# Side-chain replacements in a nanobody against a bacterial ABM domain-containing protein

A lone arginine stood out among the largely nonpolar helix residues at the binding site of the target, a bacterial ABM domain-containing protein. Several strands and a proline-bearing loop completed the surface facing the binder, a nanobody. All structures and outcomes came from computation, with nothing measured in a laboratory.

Target sequence: MYLLQGKLLAKEGEREQLAAILLQAAALMEQAEGCRLYAVATQAADPYGVHITELWKDQSAHDASLNVAGVRELIMQAMPLLAEPPQKGQEYTVLGGLGI

Starting nanobody: DVQLVESGGGLVQPGGSLRLSCAASGFTFDIYFMGWFRQAPGKEREFIGAIFGDEPEAYYEVSEKGRFTISRDNSKNTLYLQMNSLRPEDTAVYYCAAFLIRHFVNSDSYWGQGTLVTVSS

The predicted pose of the binder on its target:
């Protein structure tokens, strides 16, 4: 399985709009084969960060999901809300675990 | 190796136009999210607009709509920024960037060195 973790930093006052865009993307993943988890989260102590954790059957399933209608548009809508250019995220090969 | 090289910057009068180029090498242009950013002296780097390499249409920051146009030539592996009706506030270093975006997780990023645009009488 293929695990992704990332953090996007919103401009002042934009965190909730940014989170809403990511939640719309999560709703679109109901159409995607192989999506096991697509979690959008914030931290109470950080008014700027929006975190995403994704778990996929494999990288191929993740890459195919970029062609789901609306996904690329949502990515583009998120870009102007960022306080800084996209940071490098983390990618993992999953060895196993509970709930997967 | 991935390289991005901006060119076409310079001095231009208010109301003028300028076209910037970003020559890309070392990757498949059409699988990257390609964008233009700028940084004015003493300010944060700001997003201008972007295009997926395989999409026909670009997306722009709302405040810049109508003055700036992003286009590409895949045969030359080159991204363009056409800037019209330039104002002194547009004075900045302009950067081309490429991102391999996996949904909202950025896997790779590459930046050019920038090209200076000065809008002054």
């Amino acid at each position: 399985m293929y695990l992704l973790q990332g953090k996007l930093l919103a401009k002042e006052g934009e965190r909730e709009q940014l989170a809403a865009i990511l939640l719309q993307a999560a709703a679109l993943m109901e159409q995607a084969e192989g999506c096991r988890l697509y979690a959008v989260a914030t931290q109470a102590a950080d008014p700027y960060g929006v975190h995403i954790t994704e778990l996929w059957k494999d990288q191929s399933a993740h890459d195919a999901s970029l062609n789901v209608a609306g996904v690329r548009e949502l990515i583009m809508q998120a870009m102007p809300l960022l306080a800084e250019p996209p940071q490098k995220g983390q990618e993992y090969t999953v060895l196993g675990g509970l709930g997967i | 190796d991935v390289q991005l090289v901006e060119s076409g910057g310079g001095l231009v009068q208010p109301g003028g136009s300028l076209r910037l180029s970003c020559a890309a090498s070392g990757f498949t242009f059409d699988i990257y999210f390609m964008g233009w950013f700028r940084q004015a002296p003493g300010k944060e780097r700001e997003f201008i607009g972007a295009i997926f390499g395989d999409e026909p249409e670009a997306y722009y920051e709302v405040s810049e709509k109508g003055r700036f146009t992003i286009s590409r030539d895949n045969s030359k592996n080159t991204l363009y920024l056409q800037m019209n009706s330039l104002r002194p506030e547009d004075t900045a270093v302009y950067y081309c960037a490429a991102f391999l975006i996996r949904h909202f997780v950025n896997s790779d990023s590459y930046w050019g060195q920038g090209t200076l645009v000065t809008v002054s009488s």

Numbering ran sequentially along each chain, without an antibody scheme. Residues belong to the binder unless marked as the target's.

## Trial 1: I51G and F52S

Together, I51G and F52S left the predicted stability of the starting complex about the same. In CDR2, F52 had rested against target R72 and I75, whereas serine only grazed target M76, as position 51 did before and after. The ring appeared dispensable in this setting.

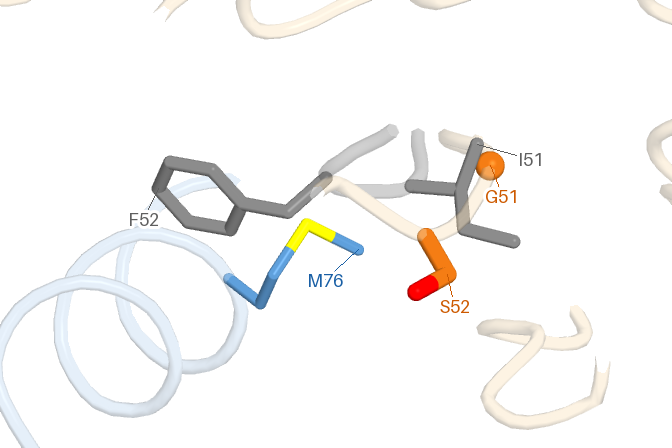
I51G and F52S near target M76, with the old binder laid onto the new pose, old side chains gray, new ones orange and target residues blue. Dashes in these pictures mark polar contacts in a single prediction; the text goes by what most predictions agree on, which may be fewer bonds.

## Trial 2: F52D and S107A

F52D with S107A was predicted to neither stabilize nor destabilize the complex. Aspartate lost target I75 but formed a salt bridge with target R72, perhaps an even trade. In CDR3, alanine gave up a hydrogen bond to target E91 and met target P86.

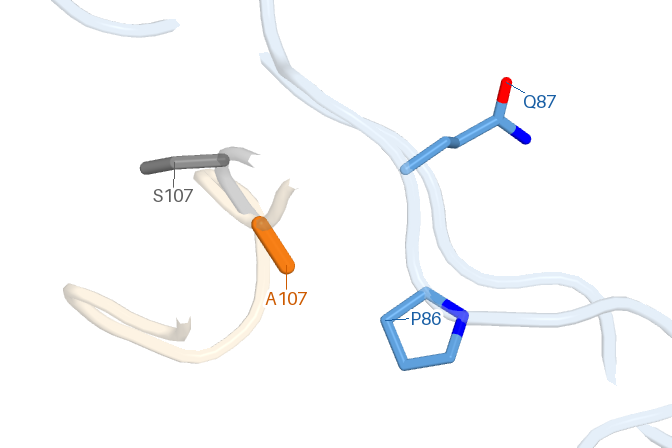
S107A beside target P86 and Q87, with the old binder overlaid on the new pose.

## Trial 3: V105I

The CDR3 replacement V105I made little difference to predicted stability. Larger by one carbon, isoleucine kept target L4, Q5 and G89 and exchanged target G6 for E54 on the strands.

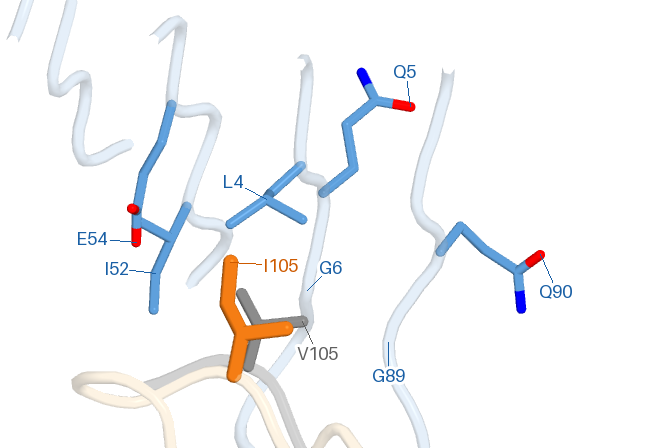
V105I among target L4, Q5, G6, I52, E54, G89 and Q90.

## Trial 4: F52E, D54E and F104I

The combination of F52E, D54E and F104I was predicted to destabilize the complex. F52 and D54 had engaged target R72, while F104 in CDR3 had filled a hydrophobic pocket including target L8, I21, L22, A25, L74 and I75. Isoleucine may have filled it less well, but the variant could not be placed reliably, so the cause remained uncertain.

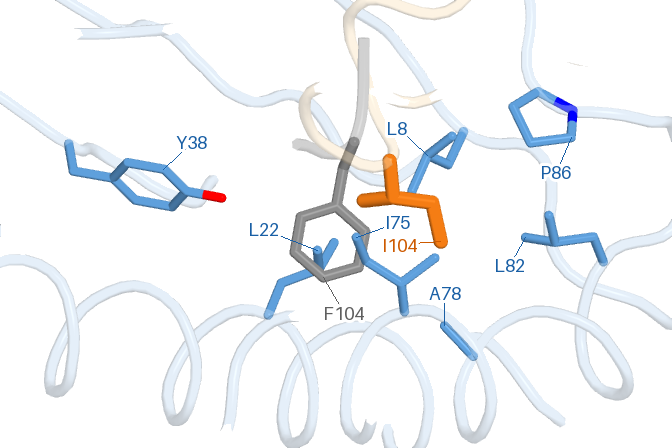
F104I with target L8, L22, Y38, I75, A78, L82 and P86.

## Trial 5: S107V

Predicted stability was essentially unchanged by S107V. Like alanine, valine traded the hydrogen bond to target E91 for nonpolar contact with target P86, while its backbone still bonded to target K88. The starting design remained the current lead.

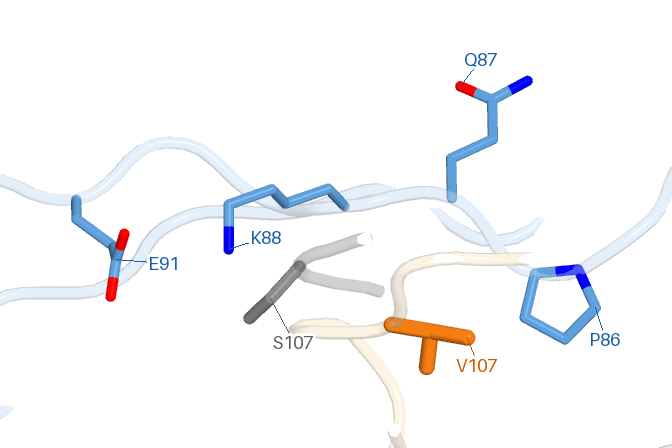
S107V near target P86, Q87, K88 and E91.

## Trial 6: F99W and V105I

F99W and V105I were predicted to stabilize the complex, and both entered the current lead. In CDR3, the larger tryptophan kept target P86 and reached target M79. Isoleucine now touched target L8 and I52 as well. Since V105I alone had been neutral, the gain probably required tryptophan, by itself or in combination.

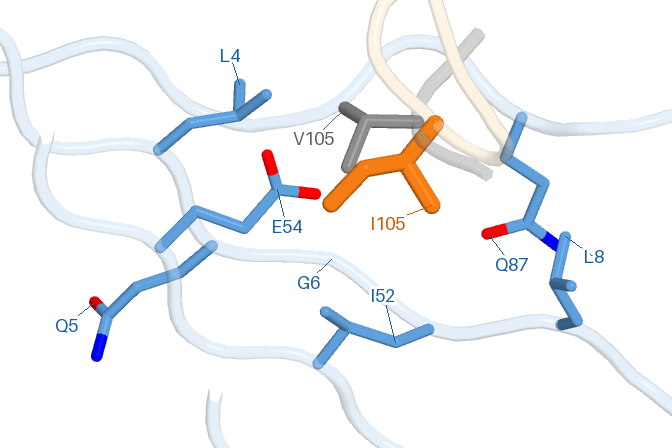
V105I among target L4, Q5, G6, L8, I52, E54 and Q87.

## Trial 7: R102F and I105E

Introducing R102F and I105E destabilized the modelled complex. Phenylalanine removed a CDR3 salt bridge to target D63 and made only glancing contacts in return. Glutamate lost target L4, Q5 and L8 and brought its negative charge near target E54. Either electrostatic change could have been costly.

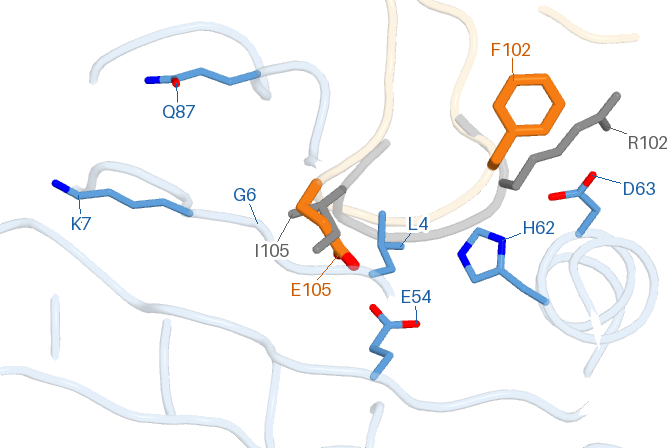
R102F and I105E with target L4, G6, K7, E54, H62, D63 and Q87.

## Trial 8: F52Y, E55L and I105F

Destabilization was predicted for F52Y, E55L and I105F together. Tyrosine lost the contact F52 had made with target L66, and leucine exchanged a CDR2 salt bridge to target R72 for packing against target M76. F105 added target K7 and G89, but its wider reach did not rescue the set.

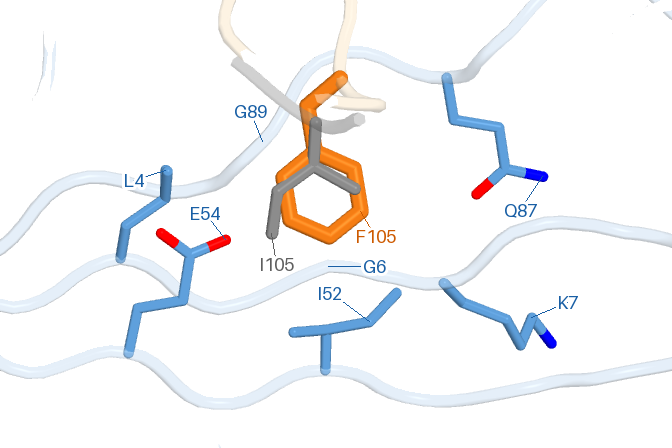
I105F among target L4, G6, K7, I52, E54, Q87 and G89.

## Trial 9: F52I, Y59Q and W99Y

F52I, Y59Q and W99Y were jointly predicted to destabilize the complex. Isoleucine kept target M76 but lost target L66 and R72, and the E55 salt bridge disappeared. Q59 in CDR2 still met target M76, while Y99 added target P85. A looser hold on the target arginine was one plausible cause.

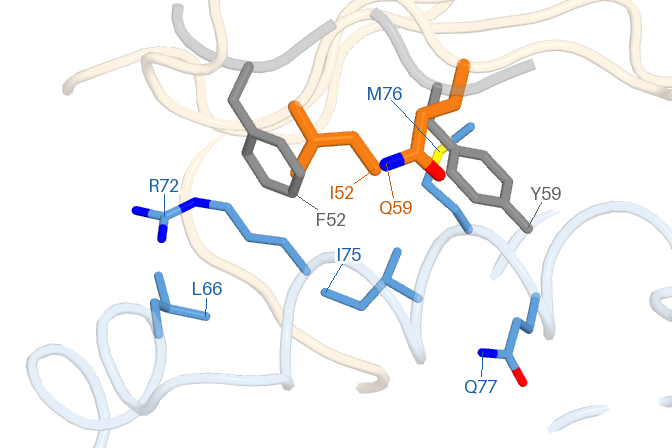
F52I and Y59Q near target L66, R72, I75, M76 and Q77.

## Trial 10: F52W, W99M and S107V

Combining F52W, W99M and S107V stabilized the predicted complex, and all three were carried forward. W52 spanned target L66, R72 and M76 and added target I75. Methionine largely relinquished target M79 and P86, while valine settled against that proline. The broad indole may have suited the helical surface, although its contribution was not isolated.

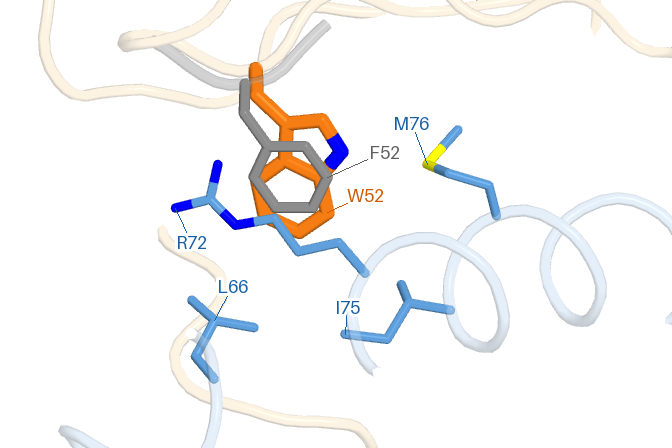
F52W against target L66, R72, I75 and M76.

## Trial 11: F104Y and I105V

Relative to the current lead, F104Y with I105V was predicted to destabilize the complex. Tyrosine hydrogen-bonded to the backbone of target V71 but lost target L8, I21 and A78, and valine lost target Q5 and E54. The hydroxyl may have shifted the ring within its nonpolar pocket, though the smaller valine could also have mattered.

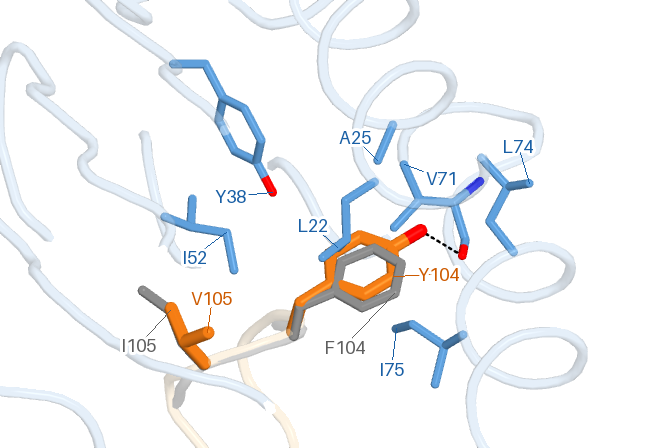
F104Y and I105V with target L22, A25, Y38, I52, V71, L74 and I75.

## Trial 12: I101V and V107G

The CDR3 pair I101V and V107G destabilized the computed complex. V101 sat more firmly on target I75 than isoleucine had, but glycine had no side chain to cover target P86. That loss, or added loop flexibility, may have outweighed the new packing.

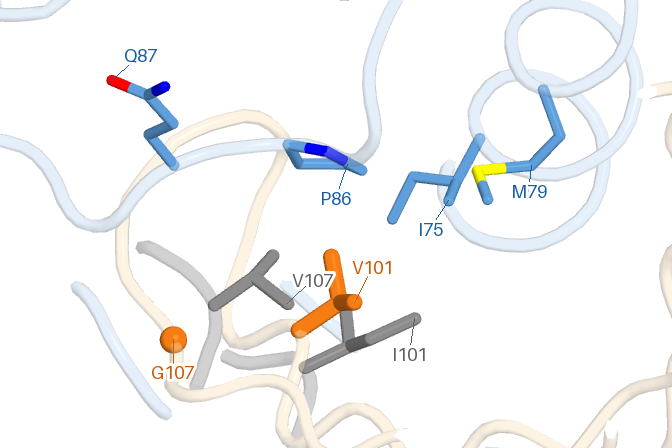
I101V and V107G near target I75, M79, P86 and Q87.

## Trial 13: F33A and M99L

No clear shift in predicted stability followed F33A and M99L, and neither was kept. In CDR1, alanine surrendered most of the ring's contact with target M76 and M79, while leucine, like methionine, only brushed target M79. New packing by A50 and I101 may have compensated.

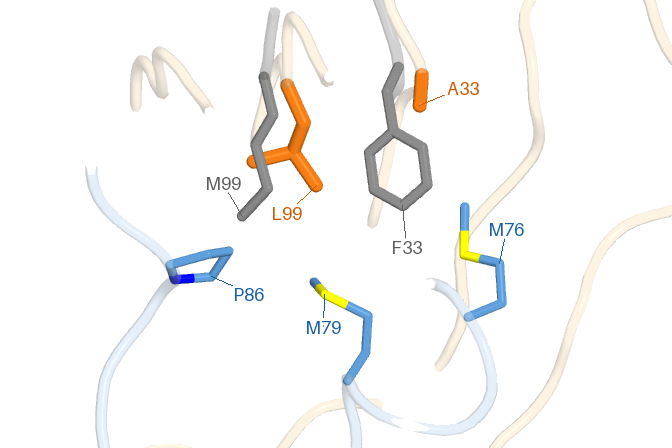
F33A and M99L beside target M76, M79 and P86.

## Trial 14: H103S

H103S was predicted to stabilize the complex greatly and joined the current lead. This CDR3 histidine had lain against target M29, Y38, S65 and V71, hydrogen-bonding to the serine. S103 instead touched and hydrogen-bonded to target H62. A small polar group apparently fitted better than the imidazole, although the contacts alone did not explain so large a gain.

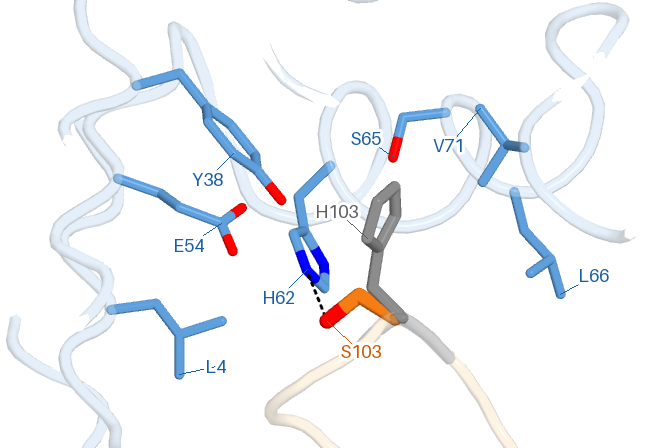
H103S among target L4, Y38, E54, H62, S65, L66 and V71.

## Trial 15: S109L

The prediction for S109L was a destabilized complex. Late in CDR3, serine had only skimmed target P86, whereas leucine leaned on target P85. F33 lost target M79, but other packing appeared, so the contacts offered no clear explanation.

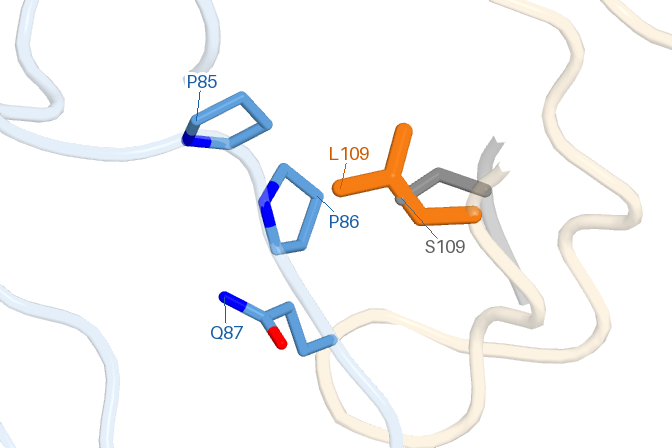
S109L beside target P85, P86 and Q87.

## Trial 16: W52G and V107S

W52G and V107S were predicted to destabilize the complex severely. Glycine abandoned target L66, R72, I75 and M76, while serine lost the packing on target P86 and the backbone bond to target K88. The salt bridge from D108 to that lysine also vanished. Small residues had earlier been tolerated at both positions, so the cost probably depended on the surrounding sequence or on glycine itself.

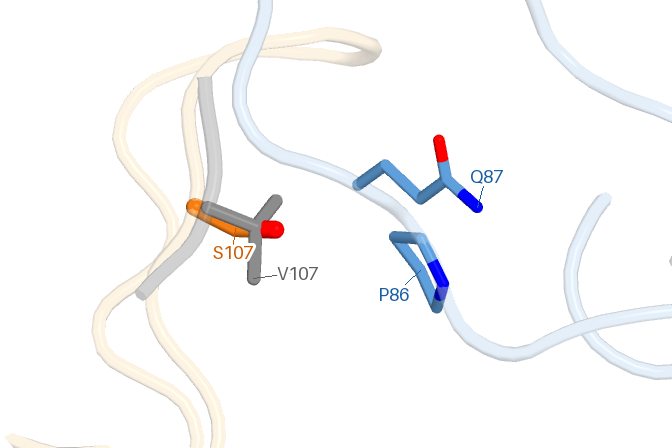
V107S near target P86 and Q87.

## The resulting design and the target's preferences

The best design came from trial 14 and carried F52W, F99M, H103S, V105I and S107V. Its interface was modelled with confidence, and its complex was predicted to be far more stable than the starting one.

Final nanobody: DVQLVESGGGLVQPGGSLRLSCAASGFTFDIYFMGWFRQAPGKEREFIGAIWGDEPEAYYEVSEKGRFTISRDNSKNTLYLQMNSLRPEDTAVYYCAAMLIRSFINVDSYWGQGTLVTVSS

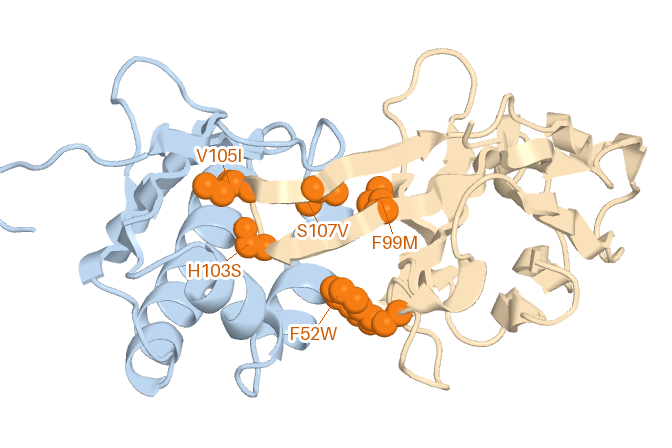
The whole final complex, with the target pale blue, the binder pale orange and side chains differing from the start as orange spheres.

The predictions favored a CDR3 with phenylalanine at 104 in the hydrophobic pocket, isoleucine at 105 on the strands and valine at 107 against target P86. The clearest preference, and the only gain traced to a single replacement, was for a small polar serine at 103 beside target H62. On the helical face, the favored design placed tryptophan at 52 and the aromatic F33, F47 and Y59 around target M76. Complementary charges bordered this core, with D54 and E55 at target R72, R102 at target D63 and D108 at target K88.

The predictions disfavored leucine at 109. With less certainty, because these replacements came in groups, they also argued against isoleucine or tyrosine at 104, an acid or a bulky ring at 105, glycine at 52 or 107, and nonpolar residues in place of E55 or R102.